# Mutating a minibinder against a gastrotropin-like protein

The surface covered by the binder was a stretch of β-sheet and its adjoining loops on a gastrotropin-like protein from Centroberyx. Such surfaces typically mix nonpolar side chains with polar and charged ones.

Target sequence: MAFTGTYEVVDHQDNQEFIQSLGVGAEEAEDRAVSYTEILQEGDDFIWNKCTRTQTHTLKFTLNQECDLHNFNGVNFRGTAVLVGDKVVLQFPSLLYIAAVCGDKLIEHCITNGEDGITMKRVSKRI

Starting binder, 84 residues: MKAKLNEAYALLMPKGLLLKVNPVYDPDEDELLGMRVFPILNEKTGEEDYFLLLKFKTKDGETKRSIYEITEKEAEKVRKKMSQ

Here is the predicted structure of the unmutated complex.
């Protein structure tokens, strides 16, 4: 239940450089920016909605079980979410995603897969 | 780079230690391709938590990644070794 809530994005760090590393233009990057995140957690089962200005990207997964997932471009893959300490970790094909709840805030990091990985940080407040 | 990667790994992880990460790197069968240490600020404590990302190739030829939470001391050892 620790992750359950609706979180409105209040801060983005290094988002422009991260988005440029994915090969999309600045205008497209702004349209894909997450405005809020809605999470429902029931034990190890998660429904994770990332809401942009134009659409919602829904991930459903169970910790430690291989599941059908999709990246933010909509490309499907098989992946496993795990809990490392108090953090949910997802390995997408192009990046590593890490999320934790700290008080009333959701803290997210995305790290690209290269040796000089570019980090994005997103901070959201529970509403 | 491969010898340095294997030496850095040997400083940190006993074989079979899993910190809730899947897939599991097997040093006897898998080829270590890369290793990164990165800090993430723990907003609850104000201190950094440290993570180790391993990139490896399985015997079947698949490239995979594992992530582990490591201590500050372990992170320093890896960073020192990799900077040599």

All structures and binding outcomes here were computed, and none was measured experimentally. Each variant was built on, and compared with, the best design so far, called the parent.

## L53Q and T71H

For the L53Q/T71H variant, predicted binding improved. The starting binder had no reliable docked arrangement, whereas this one docked with Gln53, on its second strand, hydrogen-bonded to target Gln91. Loop residue His71 made no lasting contact. Pairing two amides plausibly helped, although neither mutation was tested alone. This variant became the parent.

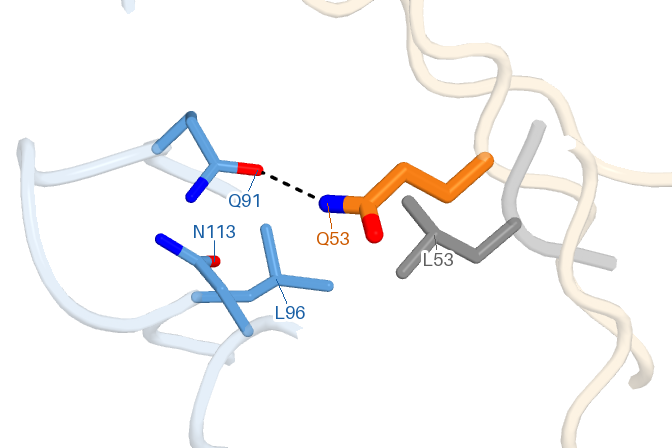
L53Q with target Gln91, Leu96 and Asn113, showing the old side chain in gray, the new one in orange and target residues in blue. Throughout, dashed lines are the polar contacts of just the one model drawn; the text follows the consensus of the predictions, so the two can differ.

## R36S and D49Q

R36S with D49Q disfavored binding in the model, and the variant could not be placed reliably. In the parent, first-strand Arg36 hydrogen-bonded to the backbone of target Thr112 and Gly114, while second-strand Asp49 formed a salt bridge with target Lys87. Serine lacks arginine's reach and glutamine lacks aspartate's charge, so either loss could have mattered.

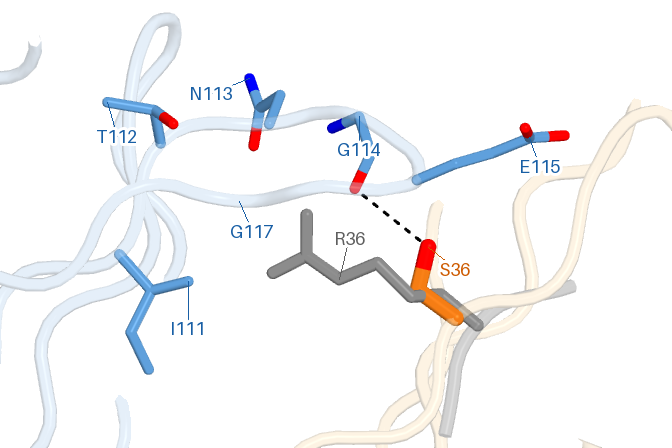
R36S with target Thr112, Gly114 and Glu115.

## L17I, I40L and T63V

With L17I, I40L and T63V installed, the binder was predicted to be about equivalent. First-strand Leu40 kept isoleucine's contacts with target Ile98 and His109 and added Lys87. Binder positions 17 and 63 stayed off the interface. These conservative mutations were not kept.

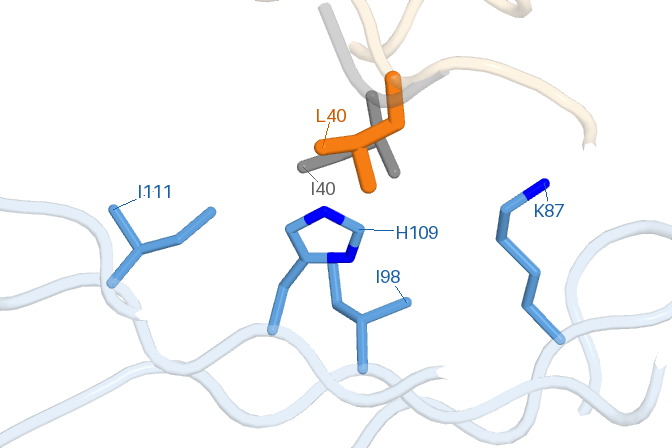
I40L with target Lys87, Ile98 and His109.

## N22K, R36V, N42W and K44N

For the N22K/R36V/N42W/K44N variant, predicted binding deteriorated sharply, leaving no dependable docking. Binder Asn22 and Asn42 had only grazed the target. Valine, however, could not replace Arg36's hydrogen bonds, and asparagine lacked the charge for loop residue Lys44's salt bridge to target Asp86.

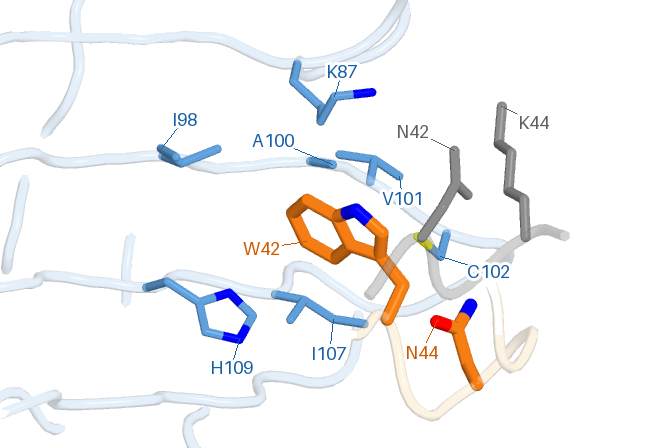
N42W and K44N with target Lys87, Val101 and Cys102.

## L18D, N22L and I40L

Together, L18D, N22L and I40L favored predicted binding. Loop residue Leu22 rested against target Asn64 and Thr80, where asparagine had merely brushed Thr80. Leu40 retained target Ile98 and His109, and Asp18 made no lasting contact. Binder Phe38 and Ile67 gained target Ile98 and Val89, respectively, while some contacts with target Val82 and Val84 disappeared. Since I40L had appeared in a neutral variant, Leu22's packing was a plausible but unproven explanation. All three mutations entered the parent.

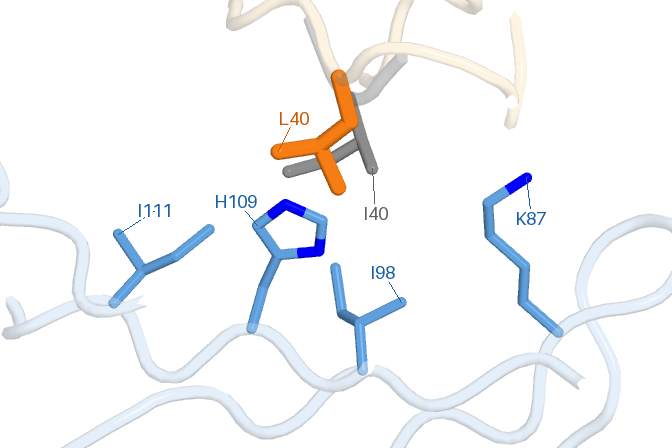
I40L with target Ile98, His109 and Ile111.

## F38W, D49Y and R65G

With F38W, D49Y and R65G installed, the binder was predicted to be far inferior and found no convincing placement. First-strand Phe38 had nestled against target Leu96, Ile98 and Ile111, where tryptophan may have been too bulky. Tyr49 lacked the charge to pair with target Lys87, and glycine removed the third-strand side chain that had leaned on target Gln91.

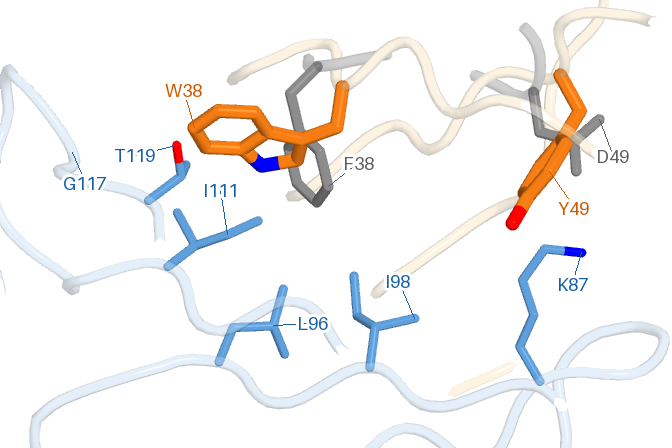
F38W and D49Y with target Lys87, Leu96, Ile98 and Ile111.

## R36Y, L40F, K44N and F51M

For the R36Y/L40F/K44N/F51M variant, computed binding deteriorated and the binder shifted. Phe40 touched more of the target, and Met51 kept phenylalanine's contacts with target Val84 and Lys87. But Tyr36 lost the backbone hydrogen bonds, and Asn44 traded the Asp86 salt bridge for hydrogen bonds to target Cys102 and Lys105. Binder Asp49 also came near the like-charged target Asp86. The added packing apparently did not compensate.

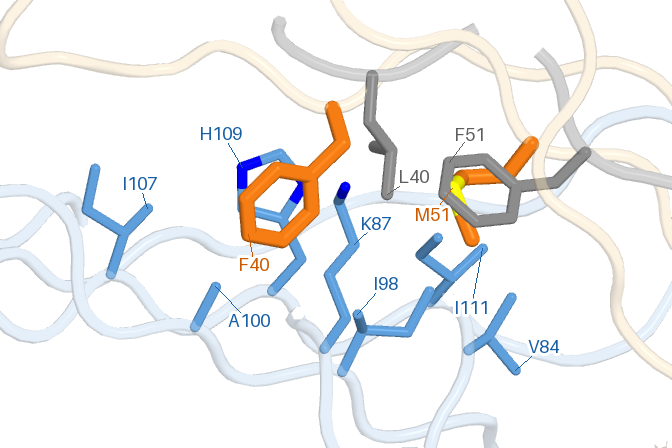
L40F and F51M with target Val84, Lys87, Ile98 and His109.

## L22W, R36E, K44H and Q53K

Combining L22W, R36E, K44H and Q53K strongly disfavored predicted binding, and no trustworthy complex emerged. Glu36 could not donate arginine's hydrogen bonds and might have been repelled by target Glu115. Mostly neutral histidine was a poor substitute opposite target Asp86. The parent's Leu22 packing and Gln53 amide pairing were altered too, obscuring the cause.

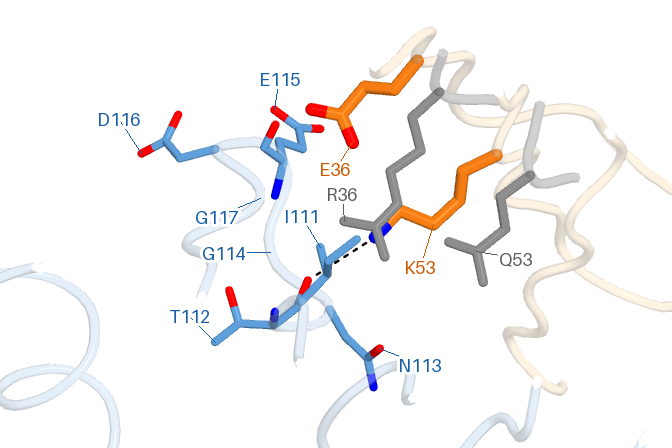
R36E and Q53K with target Thr112, Gly114, Glu115 and Asp116.

## N6K and K57R

With N6K and K57R installed, the binder was predicted to be inferior. Neither position, on the first helix and second strand respectively, held a contact with the target before or after. The contacts did not explain this result.

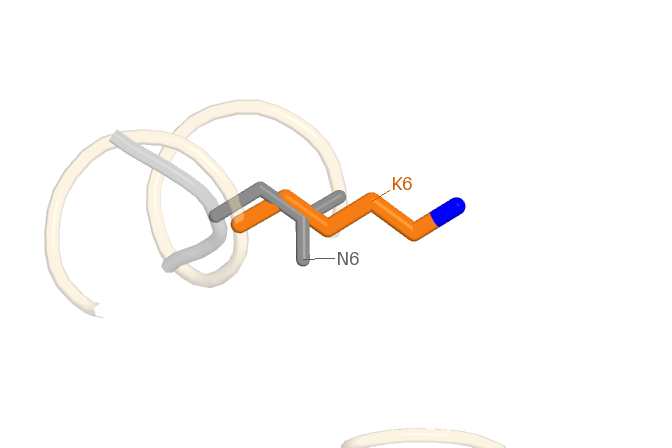
N6K, with no target residue near enough to be drawn.

## L22G, K44L and F51I

For the L22G/K44L/F51I variant, predicted binding fell steeply and the binder shifted. Gly22 lost target Asn64 and Thr80, Leu44 lost Asp86 and Cys102, and second-strand Ile51 kept Val84 but not Lys87. Binder Asp49's salt bridge also broke, suggesting that the disruption had spread.

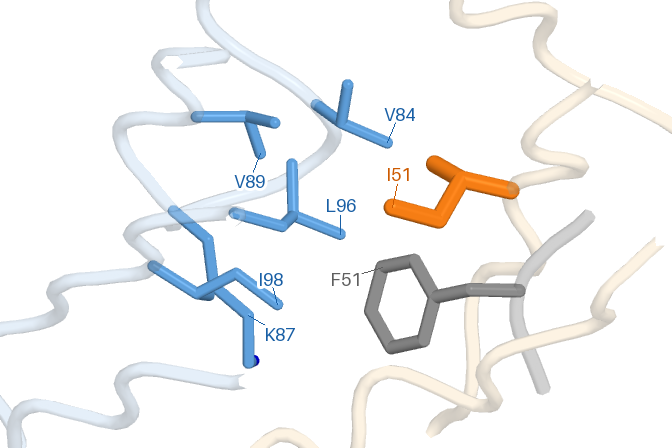
F51I with target Val84, Lys87 and Ile98.

## L22G and I67L

L22G with I67L strongly disfavored binding in the model. Gly22 again made no lasting contact, and third-strand Leu67 kept target Leu96 but lost Val89. Binder Phe51 and Arg65 also parted from target Lys87 and Gln91, respectively. Both glycine variants thus fared badly, hinting that position 22 benefited from a side chain.

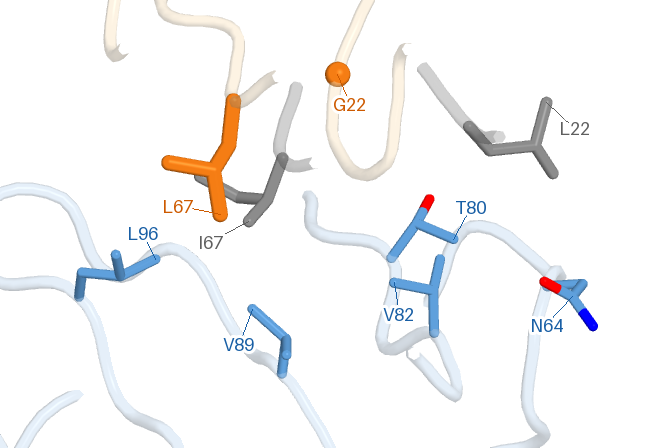
I67L and L22G with target Asn64, Thr80, Val89 and Leu96.

## A8V, L22F, Q53N and R65F

With A8V, L22F, Q53N and R65F installed, the binder was expected to be roughly equivalent. Phe22 preserved the contacts with target Asn64 and Thr80, Phe65 lay against target Gln91 as arginine had, and helical Val8 stayed clear. The shorter Asn53 only skimmed target Gln91 and Leu96, so the hydrogen bond was either dispensable here or its loss was offset. The parent was retained.

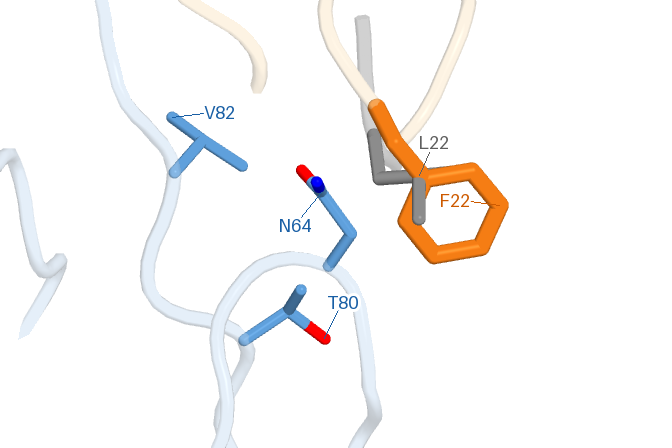
L22F with target Asn64, Thr80 and Val82.

## F51N, I67D and Y68H

For the F51N/I67D/Y68H variant, predicted binding deteriorated greatly, with no reliable docking. Phe51 had covered target Val84 and Lys87, and Ile67 had covered Val89 and Leu96, while binder Tyr68 only grazed Val84. Burying an amide and a carboxylate against this largely nonpolar patch would probably have cost hydration with little return.

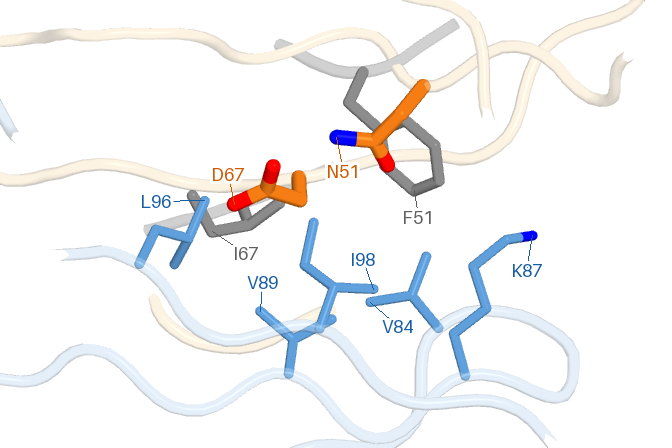
I67D and F51N with target Val84, Lys87, Val89 and Leu96.

## L40Q, K44L and Q53H

L40Q, K44L and Q53H together strongly disfavored predicted binding, leaving the binder's placement uncertain. Glutamine put a polar group where Leu40 had met target Ile98 and His109. Leu44 could not form the salt bridge to target Asp86, and His53 replaced the amide paired with target Gln91.

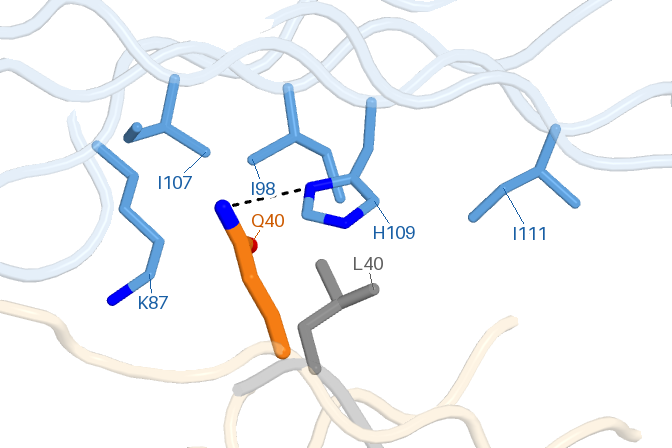
L40Q with target Ile98, His109 and Ile111.

## F38M, E43P and F51Y

With F38M, E43P and F51Y installed, the binder was predicted to be much inferior and did not dock convincingly. Loop residue Glu43 had touched target Cys102 and Ile107 and formed a salt bridge with Lys121. Proline removed that charge and may have distorted the loop. Flexible Met38 and hydroxyl-bearing Tyr51 might also have suited the nonpolar sheet less than phenylalanine did.

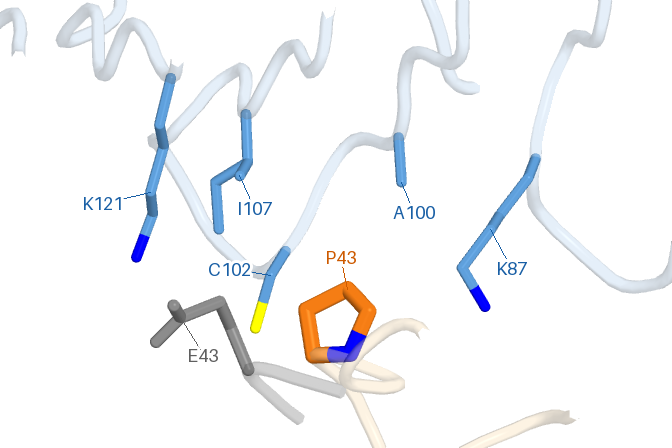
E43P with target Cys102, Ile107 and Lys121.

## P23F and Y68N

For the P23F/Y68N variant, computed binding deteriorated. Loop residue Phe23 gained only a glancing contact with target Thr80, third-strand Asn68 lost tyrosine's faint touch on target Val84, and binder Ile67 left target Leu96. The replaced residues may have mainly supported the binder's own shape.

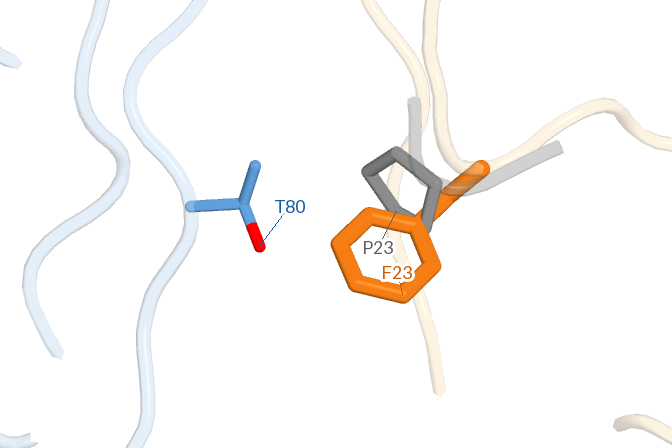
P23F with target Thr80.

## E62R, R65F, E69I and M82L

The combination of E62R, R65F, E69I and M82L favored predicted binding. On the third strand, Arg62 formed a salt bridge with target Glu66 that glutamate could not, despite lying near the positive target Arg78. Ile69 packed against target Val84, which glutamate had only brushed. Phe65 kept target Gln91, and helical Leu82 stayed off the interface. Binder Phe51 moved from target Val84 to Ile98, and Leu22 left target Thr80. The new charge pair and nonpolar contact were plausible contributors, though neither was isolated. All four mutations were kept.

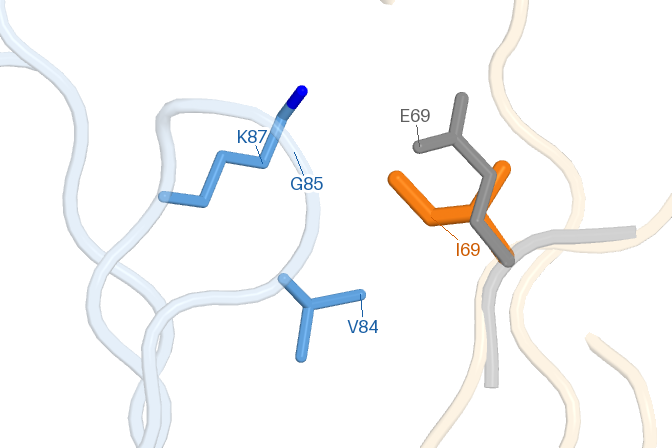
E69I with target Val84, Gly85 and Lys87.

## The resulting binder

That variant was the best overall, with a confidently modelled interface and far better predicted binding than the start. It carried L18D, N22L, I40L, L53Q, E62R, R65F, E69I, T71H and M82L.

Final sequence: MKAKLNEAYALLMPKGLDLKVLPVYDPDEDELLGMRVFPLLNEKTGEEDYFLQLKFKTKDGRTKFSIYIIHEKEAEKVRKKLSQ

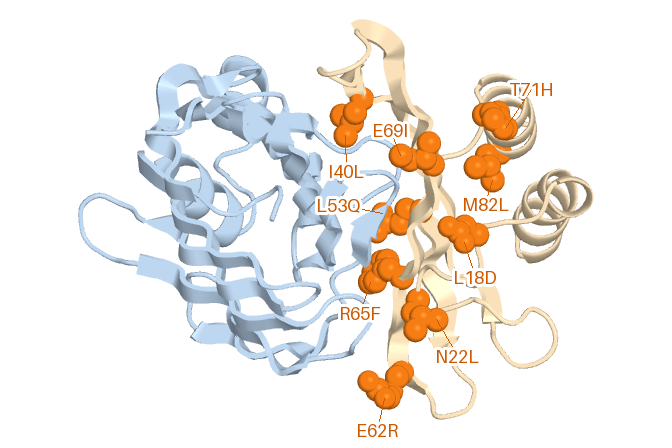
The final complex, with the target in pale blue, the binder in pale orange and side chains that differ from the start as orange spheres.

## What this target wants from a binder

The predictions favored a nonpolar center: binder Phe38, Leu40, Phe51, Ile67 and Ile69 over target Val84, Val89, Leu96, Ile98, His109 and Ile111. At the edge, leucine or phenylalanine suited position 22 beside target Asn64. Target Gln91 was met by glutamine at position 53 and either arginine or phenylalanine at 65.

Around that center, they favored complementary charges, pairing binder Glu43 with target Lys121, Lys44 with Asp86, Asp49 with Lys87 and Arg62 with Glu66. Binder Arg36 supplied a long hydrogen-bond donor for the backbone of target Thr112 and Gly114.

They argued against polar residues in the center, glycine at position 22, and replacing Arg36, Glu43, Lys44 or Asp49. Because every variant combined mutations, these preferences remained inferences about individual positions.